Engineer: The binder covers a patch of a bacterial glutathione peroxidase where loops and short helical stretches display aromatic and positively charged side chains.

The target sequence is: MDGTPIHLSAFKGKKILLVNTASKCGFTPQLEDLQEMHRKYANQLVIIGFPSNEFAAQDPGSNTEIEGFCKKNYGVDFILSEKINVKKNDLQHPVYRWLTQKTLNQFKNSRVLWNFQKYLISENGELVKIIRPWRSPKCKFILQWLDSK

The starting minibinder, 74 residues long, is: AFIEVKKYEKRLEKILETIDKISDKYPDNKKIKILINRIVKTIYKLGKSPNDEYYDIKDFQEIERLLKELKRAA

The two are predicted to dock like this:
Amino acid sequence: MDGTPIHLSAFKGKKILLVNTASKCGFTPQLEDLQEMHRKYANQLVIIGFPSNEFAAQDPGSNTEIEGFCKKNYGVDFILSEKINVKKNDLQHPVYRWLTQKTLNQFKNSRVLWNFQKYLISENGELVKIIRPWRSPKCKFILQWLDSK
Amino acid sequence: AFIEVKKYEKRLEKILETIDKISDKYPDNKKIKILINRIVKTIYKLGKSPNDEYYDIKDFQEIERLLKELKRAA
Repeated sequence: MDGTPIHLSAFKGKKILLVNTASKCGFTPQLEDLQEMHRKYANQLVIIGFPSNEFAAQDPGSNTEIEGFCKKNYGVDFILSEKINVKKNDLQHPVYRWLTQKTLNQFKNSRVLWNFQKYLISENGELVKIIRPWRSPKCKFILQWLDSK
Repeated sequence: AFIEVKKYEKRLEKILETIDKISDKYPDNKKIKILINRIVKTIYKLGKSPNDEYYDIKDFQEIERLLKELKRAA
């Protein structure tokens, strides 16, 4: 039974970067770097942004307003989902339930600490790394990971 | 400076957890919202160097000062 609204299996063969986003956060300028990586690594990388209002209510707009903001201000054309819940509670989106529970992802338990936490998924659909919110999408680990086979 | 990076990464995780709890408890408090935004912006300044294992200790000192002010306001 597939509990994910975006079917990650559709992207097998590519590396996937999952990131929870917000439009009114001090980390929001990271959208520019994410878009640059989307353009530069298009052949091998899928970026999926998941808007969430759960960290200090920093993404309060409608889905249309959030998409418009990201496109207008940062040129975003990587995948953006509808607004979801990423924190651990009864409403947590199934993708984030998988990302945060070791029993489901076979890698690590975690909590989403703030806006812009990144989860790196291999070409085989395996969770391989959690990148903390303040780390750049262009950090050394991510770049080396993209260059690896 | 390298030692300070490793020491402060766990502290940054705890700081984000703390501001999250405070934000949830006081969602409509304007002073708290301003202080949280300033803390997050200062943390972002730390993370802008893609290969940098060095963090400016002054930025950490500012984050800690703001966190004390936030806790007092909460």

How do they meet?

Analyst: The binder's first helix lies along target Leu113, Trp114 and Trp134, pairing its acidic residues with nearby arginines and a lysine. Its second helix covers target Gly26 to Gln30. All structures and binding changes here are computed, not measured.

Engineer: Each variant alters the best binder so far, the reference. What about p.Glu9Ile, where the glutamate forms a salt bridge with target Arg135?

Analyst: Predicted affinity is essentially unchanged, so the starting design remains the reference. Ile9 rests against target Arg132 instead, suggesting that the salt bridge is replaceable.

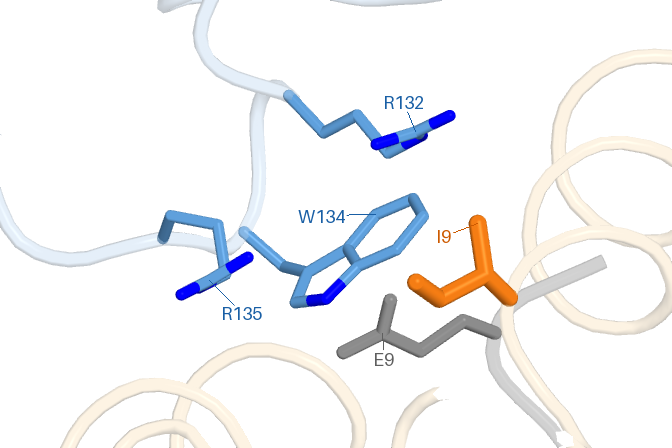
Binder p.Glu9Ile near target Arg132, Trp134 and Arg135, with the old side chain gray, the new one orange and target residues blue. These views use one predicted model apiece and draw its polar contacts as dashes; some don't hold up in repeat predictions, and the text doesn't count them.

Engineer: And p.Pro50Glu with p.Asn51Asp? Neither original loop residue has a lasting target contact.

Analyst: The calculation shows no preference, and the pair is dropped. Neither new acidic side chain settles against the target.

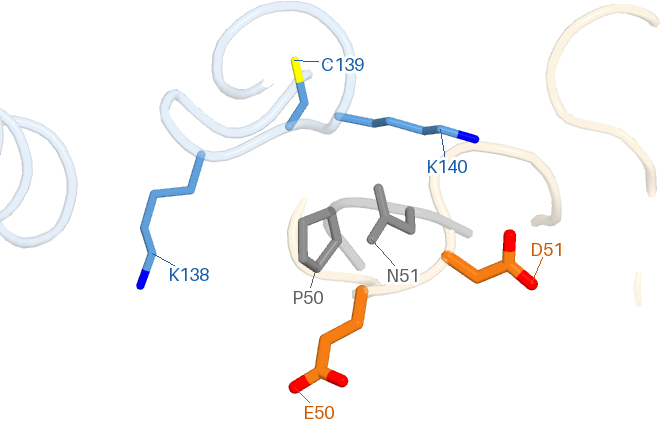
Binder p.Pro50Glu and p.Asn51Asp, with target Lys138, Cys139 and Lys140.

Engineer: Take p.Ile19Met with p.Val40Glu. Both original residues touch target Trp114, and Val40 also meets Gly26 and Phe27.

Analyst: This is expected to enhance affinity and becomes the reference. Met19 stays against Trp114. Glu40 keeps valine's contacts, reaches target Cys25, and hydrogen-bonds to the Gly26 backbone, Gln58 and Trp114. Binder Asp52 also gains contact with target Cys139 and Lys140. A carboxylate meeting several hydrogen-bond donors is a plausible explanation, although Met19 may contribute.

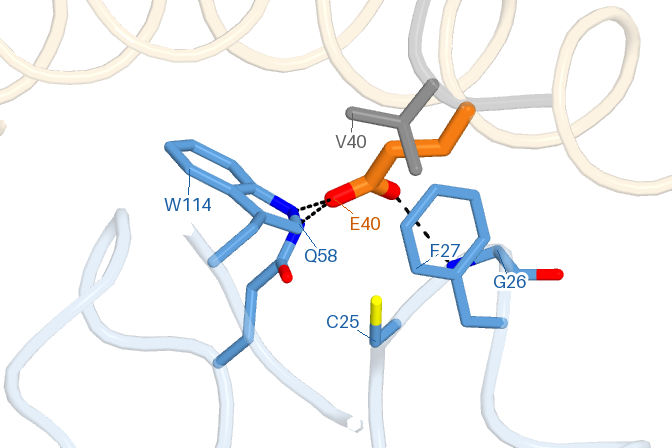
Binder p.Val40Glu among target Cys25, Gly26, Phe27, Gln58 and Trp114.

Engineer: Consider p.Glu13Trp, p.Lys41Gln and p.Tyr44Trp. On the target, Glu13 touches Leu113 and Trp134 and pairs with Arg132, Lys41 grazes Gly26, and Tyr44 covers Phe27, Pro29 and Gln30.

Analyst: There is no clear predicted change, so the reference stands. Trp13 keeps only Leu113, Gln41 still grazes Gly26, and Trp44 trades Pro29 for target Ser136. Binder Gly47 gains a backbone hydrogen bond to Ser136, while binder Ile36 and Asp52 lose contacts. Gains and losses may cancel.

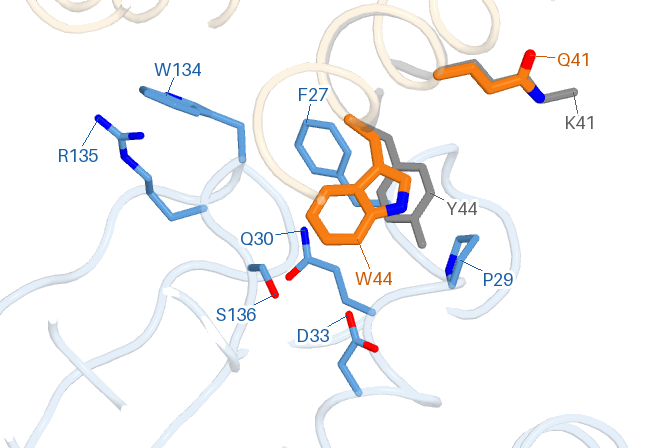
Binder p.Tyr44Trp and p.Lys41Gln, with target Phe27, Pro29, Gln30, Trp134 and Ser136.

Engineer: What of p.Glu40Phe with p.Asp52Lys? Glu40 holds its hydrogen-bond network, and Asp52 contacts target Arg135, Cys139 and Lys140.

Analyst: A large predicted loss rules this variant out. Phe40 touches target Phe27 and Trp114, but its ring cannot replace the hydrogen bonds. Lys52 loses its hold, perhaps repelled by the basic residues there. Either substitution could be responsible.

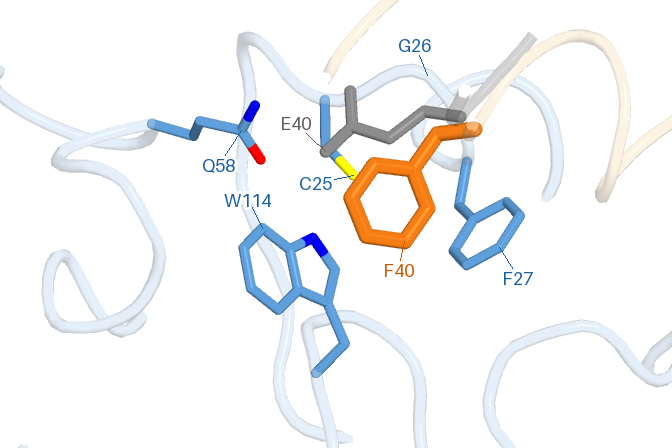
Binder p.Glu40Phe beside target Gly26, Phe27, Gln58 and Trp114.

Engineer: Next come p.Glu9Pro, p.Glu13Lys and p.Ile36Ser. The glutamates touch target Trp134 and pair with Arg135 and Arg132 respectively, while Ile36 leans on target Trp114.

Analyst: Predicted affinity decreases sharply, and none is kept. Pro9 only brushes Trp134, Ser36 loses contact, and Lys13 puts positive charge near target Arg111 and Arg132. Earlier variants tolerate losing either salt bridge, so charge repulsion, a proline-disturbed helix or lost hydrophobic contact are likelier causes.

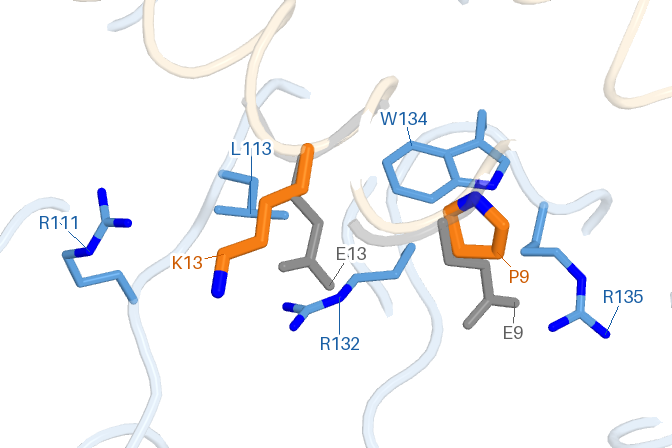
Binder p.Glu13Lys and p.Glu9Pro facing target Arg111, Arg132, Trp134 and Arg135.

Engineer: How about p.Leu16Glu with p.Glu40Ser? Leu16 nestles among target Trp114, Pro133 and Trp134, and Glu40 bonds to Gly26, Gln58 and Trp114.

Analyst: The pair is strongly disfavored by the calculation and discarded. Glu16 keeps the same neighbors, but placing a charge among those rings is probably costly. Ser40 only skims the target, apparently too short for the network.

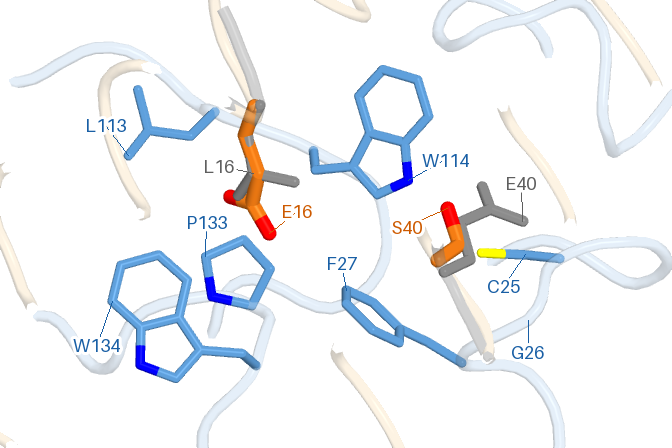
Binder p.Glu40Ser and p.Leu16Glu, with target Gly26, Phe27, Trp114, Pro133 and Trp134.

Engineer: What about p.Pro50Glu alone? That proline still has no persistent target contact.

Analyst: It is expected to help, and this variant becomes the reference. Glu50 makes no persistent contact either, so contacts do not explain the gain. Loop flexibility or long-range attraction might. Its earlier neutral showing includes p.Asn51Asp and a different background, so the comparison is imperfect.

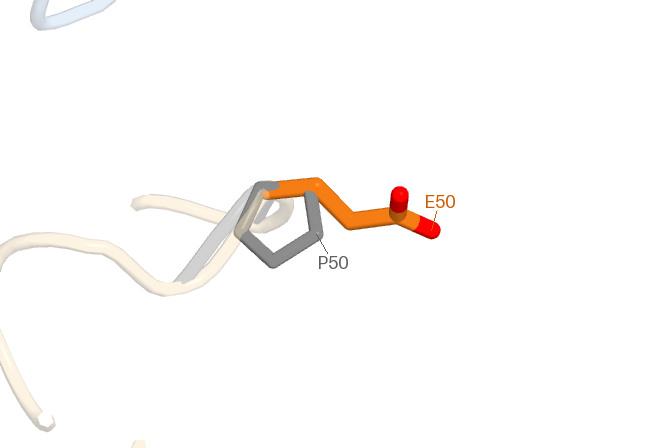
Binder p.Pro50Glu, with no target residue close enough to draw.

Engineer: And p.Tyr44Phe, where the tyrosine lies over target Phe27, Pro29 and Gln30?

Analyst: Predicted affinity holds level, and the reference keeps tyrosine. Phe44 covers the same residues, suggesting that the hydroxyl adds little.

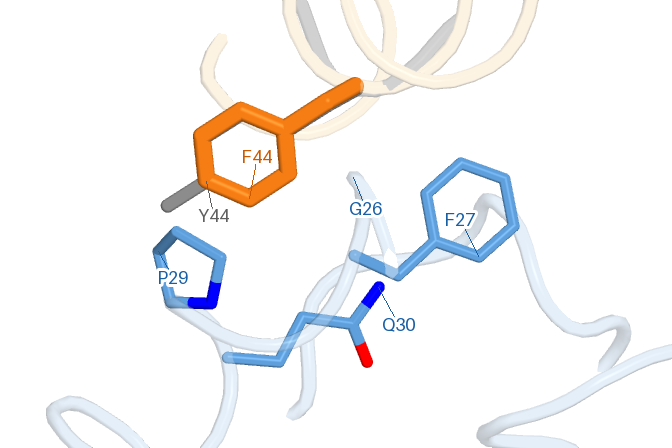
Binder p.Tyr44Phe against target Phe27, Pro29 and Gln30.

Engineer: Now p.Lys21Arg with p.Gln61His, at positions that do not engage the target?

Analyst: They are expected neither to help nor to hurt, and are left behind. Both new side chains remain outside the interface, which probably explains it.

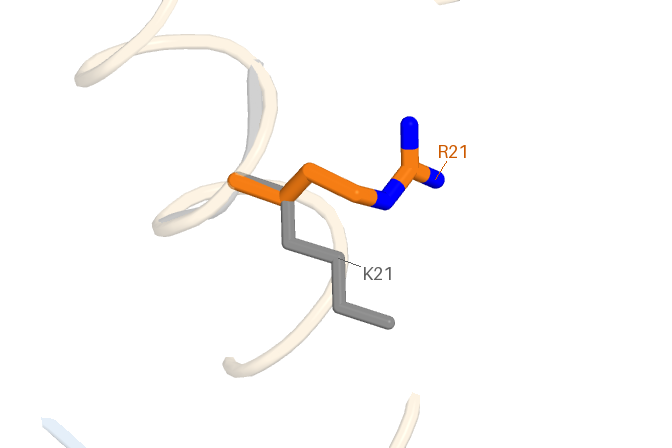
Binder p.Lys21Arg, with no target residue within drawing range.

Engineer: What does p.Leu16Tyr do to the leucine's seat among target Trp114, Pro133 and Trp134?

Analyst: It is expected to reduce affinity greatly, so leucine stays. Tyr16 retains both tryptophans but exchanges Pro133 for target Phe27. Binder Asp20 loses contact with Trp114, and binder Glu40 with Phe27. This single substitution suggests that a larger ring fits poorly and unsettles its neighbors.

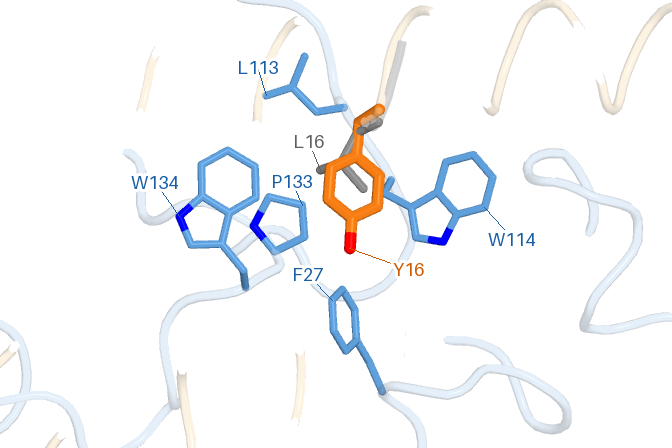
Binder p.Leu16Tyr among target Phe27, Trp114, Pro133 and Trp134.

Engineer: Take p.Glu13Ala with p.Glu40Ile. Glu13 touches target Leu113, Trp134 and Arg132, and Glu40 has its bonds around Gly26.

Analyst: Together they are expected to hurt, and the reference is unchanged. Ala13 hardly reaches the target. Ile40 touches target Gly26, Phe27 and Trp114, much like the original valine, without hydrogen bonds. Binder Asn37 bonds to the Gly26 backbone instead, apparently without making up for the losses.

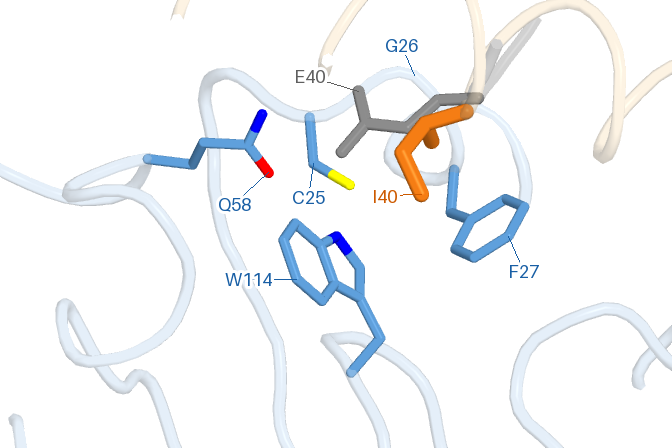
Binder p.Glu40Ile near target Gly26, Phe27, Gln58 and Trp114.

Engineer: What about p.Glu40Lys, p.Ile43Ala and p.Tyr55Asp? Glu40 holds its network, Ile43 touches target Phe27 and Trp134, and binder Tyr55 hydrogen-bonds to Trp134.

Analyst: The predicted loss is large, and the variant is set aside. The binder cannot be placed reliably, so there are no new contacts to interpret. Lysine would suit hydrogen-bond donors poorly, but blame cannot be assigned to one substitution.

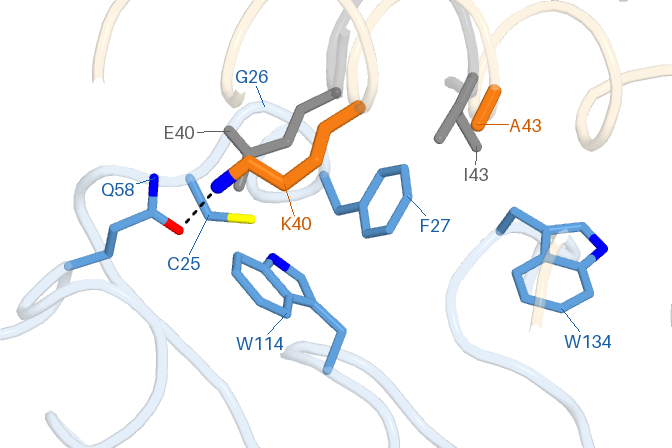
Binder p.Glu40Lys and p.Ile43Ala, with target Gly26, Phe27, Gln58, Trp114 and Trp134.

Engineer: Consider p.Phe2His, p.Ile43Ala and p.Tyr44Phe. Phe2 has no regular target contact, Ile43 meets target Phe27 and Trp134, and Tyr44 covers Phe27, Pro29 and Gln30.

Analyst: Predicted affinity increases, and all three enter the reference. His2 remains off the interface, Ala43 keeps only Phe27, and Phe44 retains tyrosine's contacts. Binder Gly47 gains a backbone hydrogen bond with target Ser136, and binder Leu16 reaches target Leu113, though Glu40 loses Phe27. Since p.Tyr44Phe alone is neutral, the smaller Ala43 may let the helix settle closer, but its effect is not isolated.

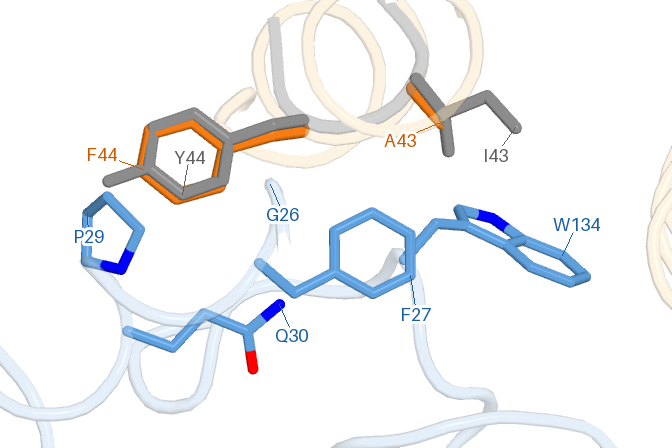
Binder p.Tyr44Phe and p.Ile43Ala beside target Phe27, Pro29, Gln30 and Trp134.

Engineer: And p.Leu12Ile with p.Glu40Gln? Leu12 touches target Trp134, while Glu40 bonds to Gly26, Gln58 and Trp114.

Analyst: The calculation strongly disfavors them, so neither is carried forward. Ile12 still touches Trp134. Gln40 keeps the bonds to Gly26 and Gln58 but loses the one to Trp114, and binder Leu16 slips away from target Leu113 and Trp114. The site may need a carboxylate, or the branched isoleucine may disturb the first helix.

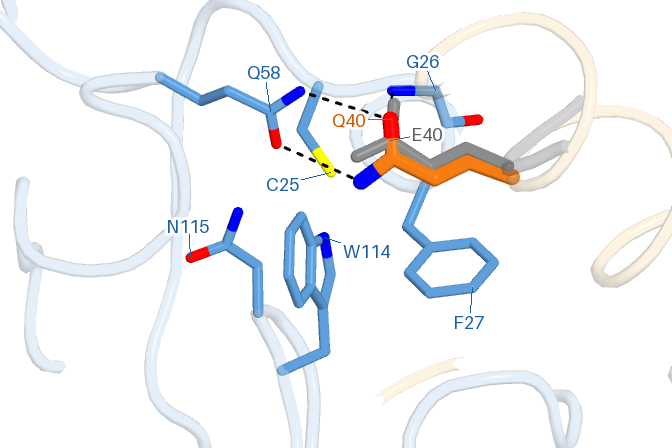
Binder p.Glu40Gln among target Gly26, Phe27, Gln58 and Trp114.

Engineer: What about p.Asp24Asn with p.Asp56Gln? Asp24 pairs with target Lys87, and Asp56 has no stable target contact.

Analyst: Predicted affinity hardly moves, and the reference stays. Asn24 only grazes target Glu54 and Lys87, and Gln56 remains unengaged. That peripheral salt bridge seems dispensable, perhaps because binder Asp20 also pairs with Lys87.

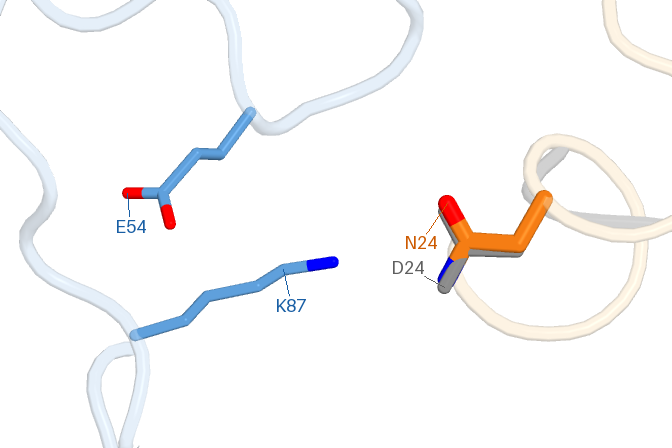
Binder p.Asp24Asn near target Glu54 and Lys87.

Engineer: Which design is best overall?

Analyst: The one carrying p.Phe2His, p.Ile19Met, p.Val40Glu, p.Ile43Ala, p.Tyr44Phe and p.Pro50Glu. It shows a large predicted gain over the start, with a confidently modelled interface.

Its sequence is: AHIEVKKYEKRLEKILETMDKISDKYPDNKKIKILINRIEKTAFKLGKSENDEYYDIKDFQEIERLLKELKRAA

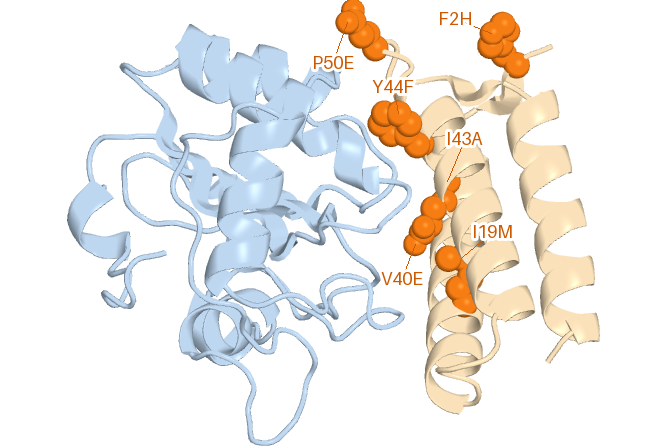
The final complex, with the target pale blue, the binder pale orange and side chains that differ from the start as orange spheres.

Engineer: So what does this target want from a binder?

Analyst: The predictions favor aliphatic side chains around target Trp114 and Trp134, especially binder Leu16, flanked by Leu12, Met19 and Ile36. They favor glutamate at binder position 40, bonding to target Gly26, Gln58 and Trp114. Every variant replacing it loses predicted affinity, although each also changes something else.

Over target Phe27, an aromatic ring at binder position 44 and a small residue at 43 are favored in combination. Acidic residues at binder positions 9, 13, 17, 20, 24 and 52 complement the target's basic rim, though some individual salt bridges appear expendable. Glu50 is favored without direct contact.

The clearest thing to avoid is tyrosine at binder position 16. With less certainty, the predictions also argue against a charge there, proline in the first helix, and lysine at binder positions 13, 40 or 52.